# Reshaping a nanobody against a bacterial head-tail adaptor protein

The nanobody covers a mixed surface on this bacterial head-tail adaptor protein: a short helix with exposed hydrophobic side chains, a neighboring strand, and loops rich in polar and charged residues. All structures and binding outcomes here are computational estimates, and none has been measured.

Target sequence: MKSRFSRYNDGMLYVCEQRQQDTDFSAVKNARSMKDLNKILKLAYEERSKRDEDIQFAESIGRSLSMKVKTRSNEKVDSTKKITIGDKLYSIINIDHDRTAKEMYLYLEEERTIK

Starting nanobody: QVQLQESGGGLVQPGGSLRLSCAASGSGAIIINMGWYRQVPGKERELVATINILGSTQFADSARGRFTISRGNAKNTVYLQMNNLKPEDTAVYYCWSYASGRRLENTWGQGTQVTVSS

Backbone model:
Amino acid sequence: MKSRFSRYNDGMLYVCEQRQQDTDFSAVKNARSMKDLNKILKLAYEERSKRDEDIQFAESIGRSLSMKVKTRSNEKVDSTKKITIGDKLYSIINIDHDRTAKEMYLYLEEERTIK
Amino acid sequence: QVQLQESGGGLVQPGGSLRLSCAASGSGAIIINMGWYRQVPGKERELVATINILGSTQFADSARGRFTISRGNAKNTVYLQMNNLKPEDTAVYYCWSYASGRRLENTWGQGTQVTVSS
Repeated sequence: MKSRFSRYNDGMLYVCEQRQQDTDFSAVKNARSMKDLNKILKLAYEERSKRDEDIQFAESIGRSLSMKVKTRSNEKVDSTKKITIGDKLYSIINIDHDRTAKEMYLYLEEERTIK
Repeated sequence: QVQLQESGGGLVQPGGSLRLSCAASGSGAIIINMGWYRQVPGKERELVATINILGSTQFADSARGRFTISRGNAKNTVYLQMNNLKPEDTAVYYCWSYASGRRLENTWGQGTQVTVSS
């Protein structure tokens, strides 16, 4: 029924969590290289323009909105996860689900470059 | 920083109900999300349900329709109402919060055991 579309063609992101070996508390929260992250999912994404209300929400909670992306919905994605795009690590400020379209918007704050 | 206190776990028969509560206290960080994850020994911790500061919710497919999640009026307390419990719901349930302080941080509770057995 649905033909192939050119949506989500801005690249791939990885959904990551900290490795859960011997390094429990503070090491988990302060990942310093890609090897400290367990990539659990790869998603194609489309970058979306930030609206003024998106920026204002981030500022109201003391954050800075770096990037807004749209992907297909996936229930493994929640705020406990980190996002990588290229060599950059992002925290998730917010997730908006469009259940009718089965898509989600990720509102991202850049943390740092990861080597 | 943020401290989480869970309550409400226990032993219940199949088809029964439990209500989990979690209260956050501590620093002046803004709590953006709260929710519940669960873990069966030997498996990874998995999402059950979350609710954000705007009231938007997310549920695992296994919980949708049977569980509801809500936040208290001050938004520092989260409740998970679990109905029609099944043996496969047996797990340690962890309260989780996501807060904006100096940085975005996840905090986990100590966990509360839920056992569904006849």

Numbering runs sequentially along each chain, without an antibody scheme. Each round alters the baseline, the best design so far.

1. Consider L104K in CDR3. Does it raise, lower or preserve predicted binding? It lowers it sharply. The binder's Leu104 rests against the target's Arg63, while the lysine variant has no reliable pose. Giving up nonpolar packing is a plausible cause, perhaps aggravated by bringing two positive charges together.

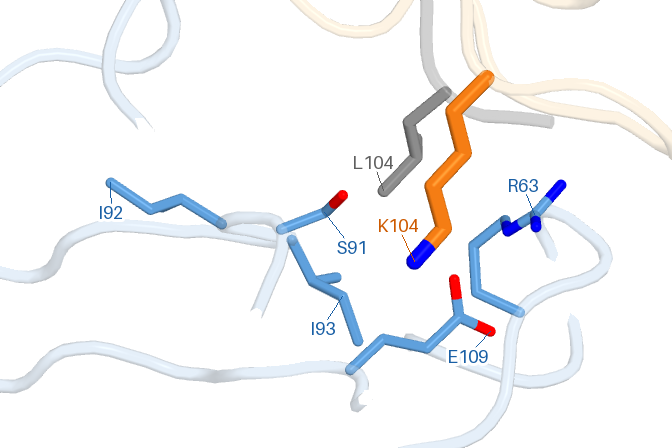
L104K laid onto the baseline pose near target Arg63 and Ile93, with the old side chain gray, the new one orange and target residues blue. Dashes in these pictures mark polar contacts in a single prediction; some don't hold up in repeat predictions, and the text doesn't count them.

2. Is N33H, in CDR1, worth pursuing? No, it is predicted to bind worse. The binder's Asn33 hydrogen-bonds to the target's Ser79, whereas histidine leans against the target's Asn94. The ring may be too bulky for this spot.

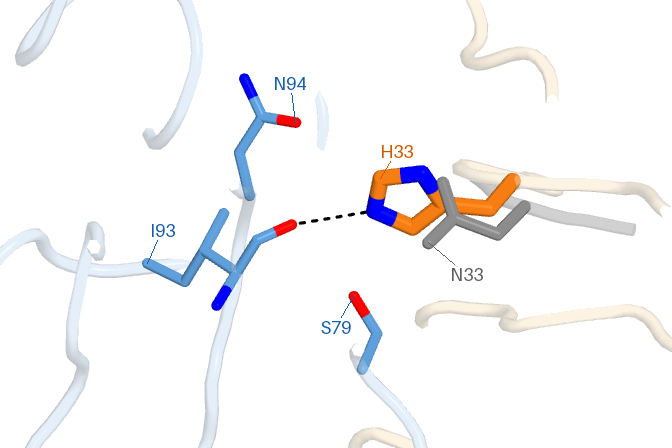
N33H beside target Ser79, Ile93 and Asn94.

3. Should L54F in CDR2, together with W96H in CDR3, keep, gain or lose binding? The pair is predicted to gain. Phenylalanine keeps leucine's contact with the target's Phe57, possibly adding favorable aromatic packing. Histidine retains tryptophan's contact with target Thr80 but leaves Ser79. New hydrogen bonds link the binder's Asn106 to target Ser79, and the backbone of binder Arg102 to target Arg63. Neither change can be credited alone, and both enter the baseline.

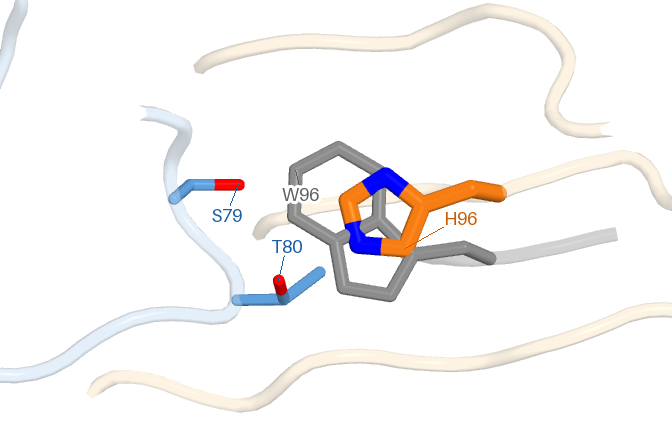
W96H beside target Ser79 and Thr80.

4. True or false: S56H in CDR2 would favor binding. False; predicted binding is about the same. Serine and histidine both merely graze the target's Asp96. Elsewhere, binder Leu104 gains contact with target Ile93, while binder Asn52 loses its hydrogen bond to target Asn94. These shifts may offset each other, and the baseline keeps serine.

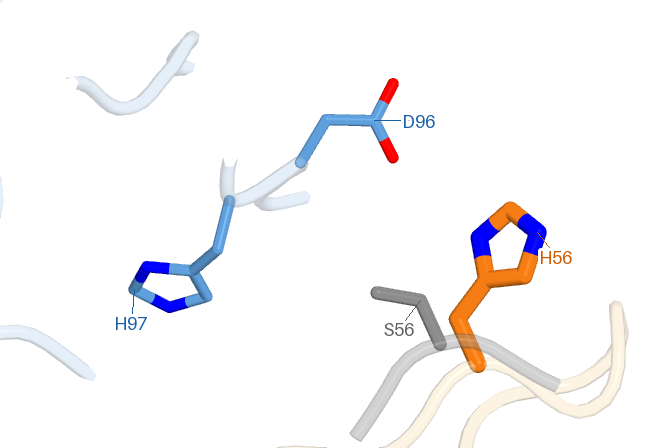
S56H near target Asp96 and His97.

5. Does L104D represent an improvement? No, it is a large predicted regression. Aspartate replaces leucine's packing with salt bridges to the target's Arg63 and Lys82 and a hydrogen bond to Ser91, but sits near the target's negative Glu111. Binder Gly101 and Arg102 lose their backbone bonds to Arg63, and binder Tyr98 stops packing against target Ile92. Although CDR2 gains hydrogen bonds, charge pairing seems a poor substitute for the CDR3 fit that leucine supports.

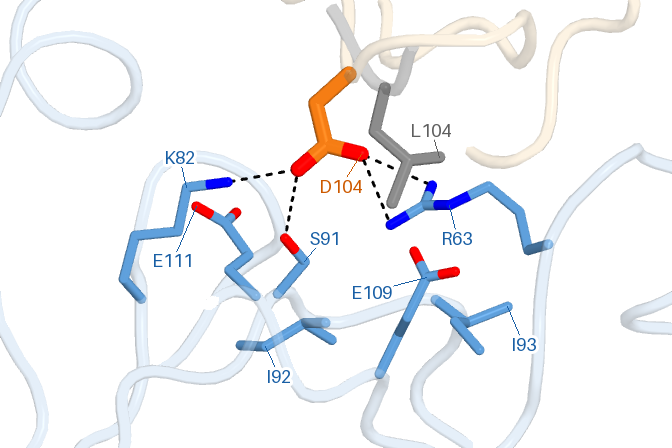
L104D among target Arg63, Lys82, Ser91 and Glu111.

6. In which direction do I30Y in CDR1 and N52L in CDR2 push predicted binding? Steeply downward. In the baseline, binder Ile30 touches the target's Ile61, and binder Asn52 hydrogen-bonds to the target's Asn94. The variant cannot be placed with confidence. Tyrosine may crowd the helix, and leucine cannot make that bond, but their effects are inseparable here.

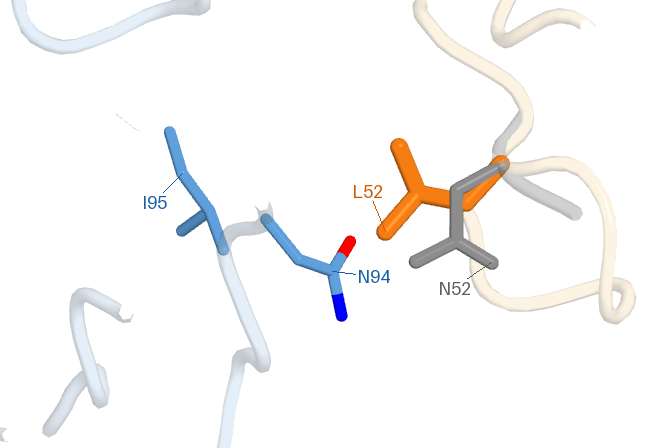
N52L laid onto the baseline pose beside target Asn94 and Ile95.

7. Consider Y98R in CDR3. Does predicted binding rise, fall or hold? It falls a long way. The binder's Tyr98 lies against the target's Ser79 and Ile92 and hydrogen-bonds to the Ile92 backbone. Arginine yields no dependable pose, suggesting that a flexible, charged chain cannot replace a rigid ring with a polar tip.

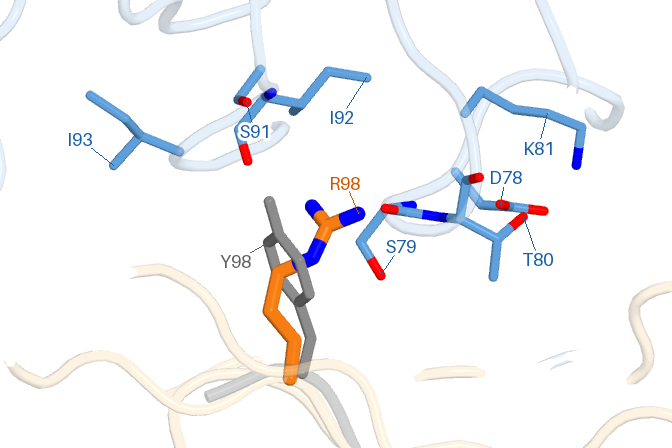
Y98R laid onto the baseline pose near target Ser79 and Ile92.

8. Is Q58V in CDR2, with N106S in CDR3, worth pursuing? No, it is expected to bind far worse. Binder Gln58 hydrogen-bonds to the target's His97 and Val77 backbone, while binder Asn106 bonds to target Ser79 and touches Thr80. No trustworthy pose emerges. Both replacements are shorter, and valine is nonpolar, so either could break these links.

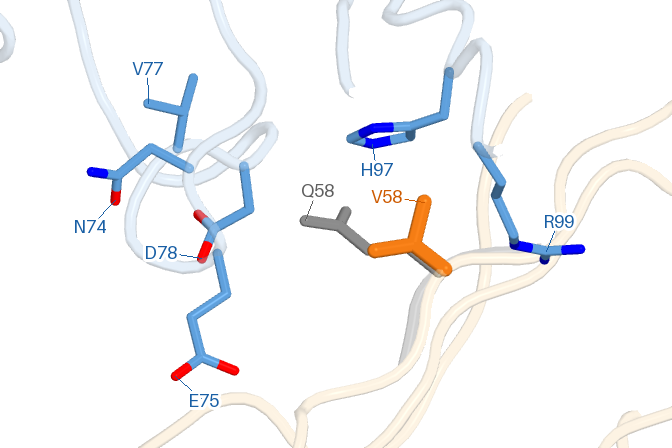
Q58V laid onto the baseline pose near target Val77 and His97.

9. Would Q58D with L104N keep, gain or lose binding? It is predicted to lose heavily, and its pose is uncertain. Aspartate is shorter than glutamine and cannot donate a hydrogen bond to the target's Val77 backbone. Asparagine puts a polar group where leucine meets target Arg63. Either might be responsible.

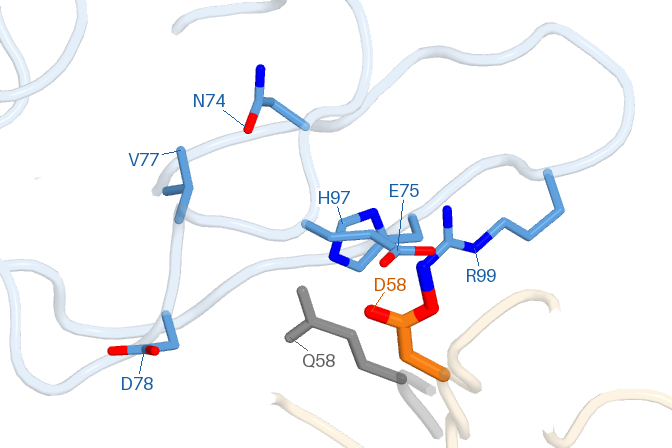
Q58D near target Val77, Asp78 and His97.

10. True or false: Y98M with L104N would favor binding. False; the prediction is far worse. Methionine still touches the target's Ser79 but loses tyrosine's packing and hydrogen bond at Ile92. Asparagine bonds to the target's Arg63 and Ile92 backbone, yet binder Gly101 and Arg102 release Arg63, and binder Asn106 releases the Ser79 backbone. As in round 5, new polar contacts at position 104 accompany losses along CDR3, though methionine may contribute here.

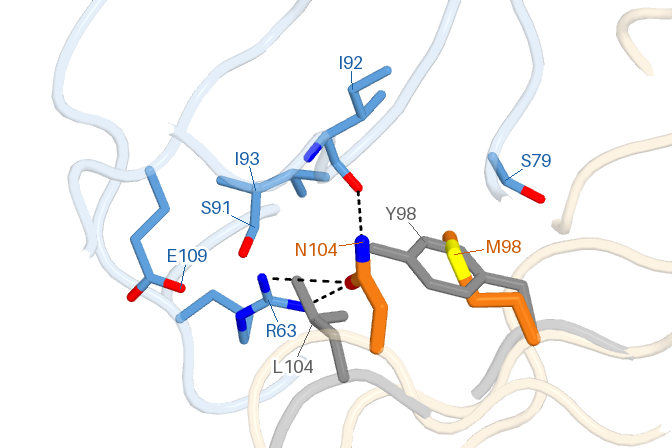
L104N and Y98M near target Arg63, Ser79 and Ile92.

11. Does F54L, with S100I in CDR3, represent an improvement? No, predicted binding drops greatly, with no reliable pose. Binder Ser100 hydrogen-bonds to the target's Arg63 and Ile61 backbone, which an isoleucine side chain cannot do. F54L also removes the ring facing target Phe57. Since the starting design tolerates that leucine, S100I is the likelier culprit, though it is not isolated.

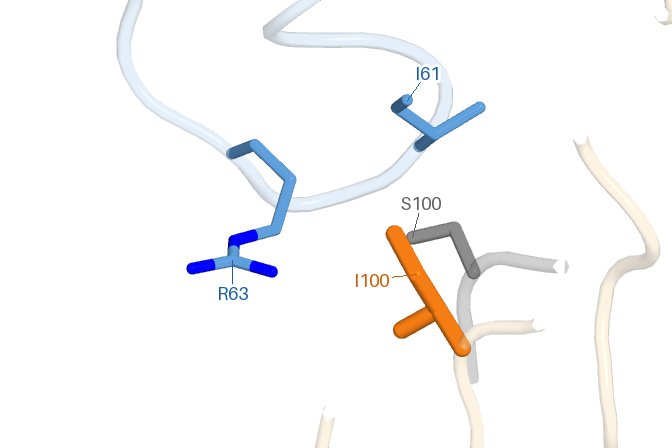
S100I beside target Ile61 and Arg63.

12. In which direction does N106T push predicted binding? Downward. Asparagine bonds to both the side chain and backbone of the target's Ser79 and packs against Thr80, whereas threonine only brushes Thr80. Binder Tyr37 and Leu104 gain packing on target Thr80 and Ile93, respectively, but that apparently cannot compensate for the shorter reach.

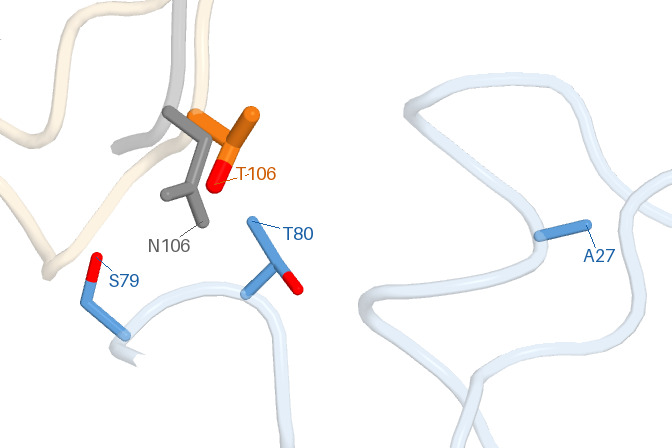
N106T near target Ala27, Ser79 and Thr80.

13. Consider N33T. Does it raise, lower or preserve predicted binding? It raises it. In this baseline, binder Asn33 hardly reaches target Ser79, and threonine likewise only skims target Asn94. The gains lie nearby: binder Ile32 packs against Asn94, and binder Asn52 adds hydrogen bonds to the target's Asp96 and Ile95 backbone, although binder His96 leaves target Thr80. A compact residue may let its neighbors settle against the strand, consistent with histidine's poorer showing. N33T joins the baseline.

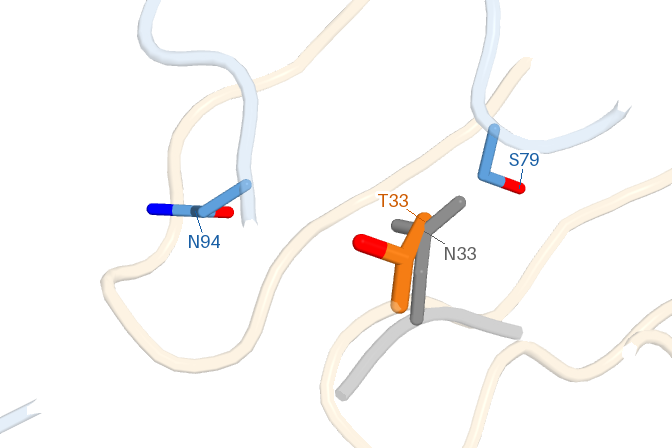
N33T near target Ser79 and Asn94.

14. Is Q58N worth pursuing? No, it is predicted to bind worse. Asparagine still touches the target's His97 but loses glutamine's hydrogen bonds to it and to the Val77 backbone. Binder Phe59 also loses contact with target Arg99. The amide is retained on a chain one carbon shorter, so reach appears to matter.

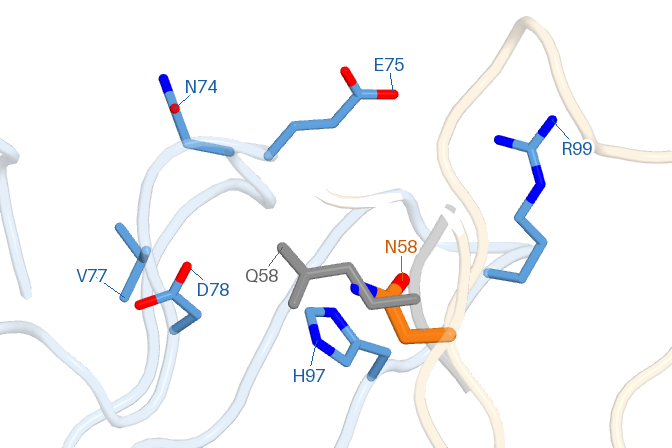
Q58N near target Val77, His97 and Arg99.

15. Should S56F with S100P keep, gain or lose binding? A large loss is expected, and the pose is unresolved. Binder Ser56 now packs against target Asp96 and bonds to the His97 backbone, while binder Ser100 links target Ile61 and Arg63. Both changes remove a hydroxyl, and proline also constrains the loop. Histidine was tolerated at position 56 in an earlier baseline, so bulk alone is a doubtful explanation.

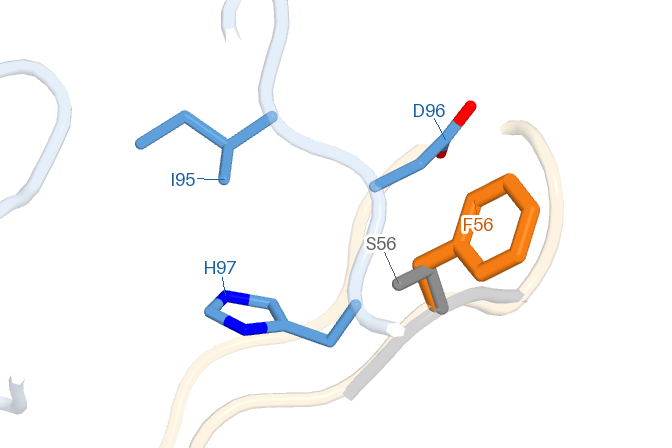
S56F laid onto the baseline pose beside target Ile95, Asp96 and His97.

16. True or false: N52M, with R103L in CDR3, would favor binding. False; it is predicted to disfavor it strongly. Methionine merely packs against target Asn94, giving up asparagine's hydrogen bonds to Asn94, Asp96 and the Ile95 backbone. Binder Ile32, Ser56 and Phe59 lose contacts too. Position 103 scarcely touches the target with either residue, so the lost asparagine is the more plausible cause, though unproven.

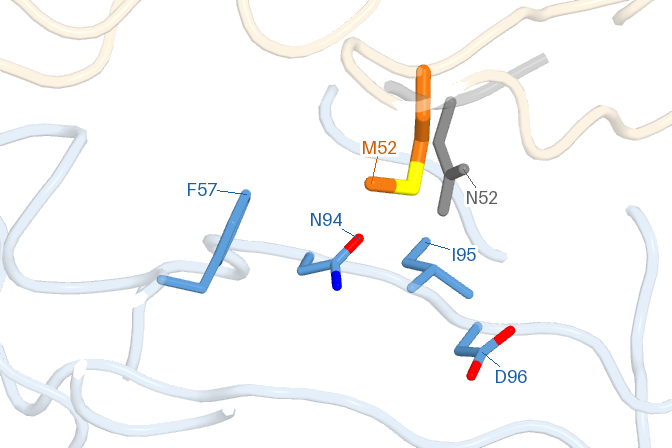
N52M near target Asn94, Ile95 and Asp96.

17. Does F54L with Y98K represent an improvement? No, it is a severe predicted regression, without a credible pose. The binder gives up one ring against the target's Phe57 and another against Ser79 and Ile92. Lysine's showing resembles arginine's in round 7, though F54L may share responsibility.

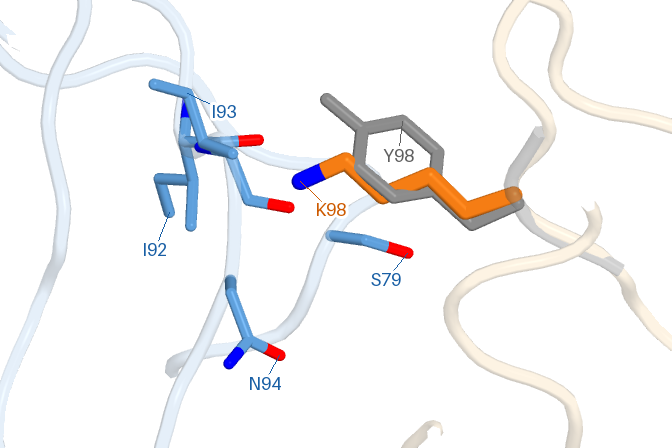
Y98K laid onto the baseline pose near target Ser79 and Ile92.

The best design overall comes from round 13 and carries N33T, L54F and W96H. It is predicted to bind far better than the starting nanobody, with a confidently modelled interface.

Final nanobody: QVQLQESGGGLVQPGGSLRLSCAASGSGAIIITMGWYRQVPGKERELVATINIFGSTQFADSARGRFTISRGNAKNTVYLQMNNLKPEDTAVYYCHSYASGRRLENTWGQGTQVTVSS

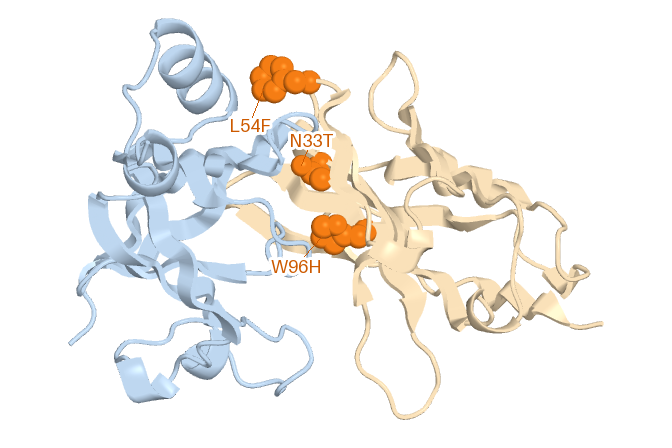
The final complex, with the target pale blue, the binder pale orange and side chains that differ from the start as orange spheres.

On the target's helix, the predictions favor hydrophobic cover, with binder Ile30 and Ile32 against Ile61, and binder Ile53 and Phe54 against Phe57. The evidence for Phe54 is shared with its partner change, His96.

Along the target's strand and loops, they favor neutral hydrogen-bonding side chains of the right length: binder Asn52 for Asn94 through Asp96, Gln58 for Val77 and His97, and Asn106 for Ser79. A compact threonine suits binder position 33. In CDR3, the preferred arrangement keeps Tyr98 against target Ile92, with small, polar Ser100 and nonpolar Leu104 beside target Arg63.

The predictions argue against charged or polar replacements for binder Leu104, flexible chains in place of Tyr98, a ring at 33, and shorter residues at 58 or 106. Nonpolar replacements at 52 and 100 also look unfavorable, though they appear only in paired changes. Even a new salt bridge can be a poor trade when the surrounding contacts are lost.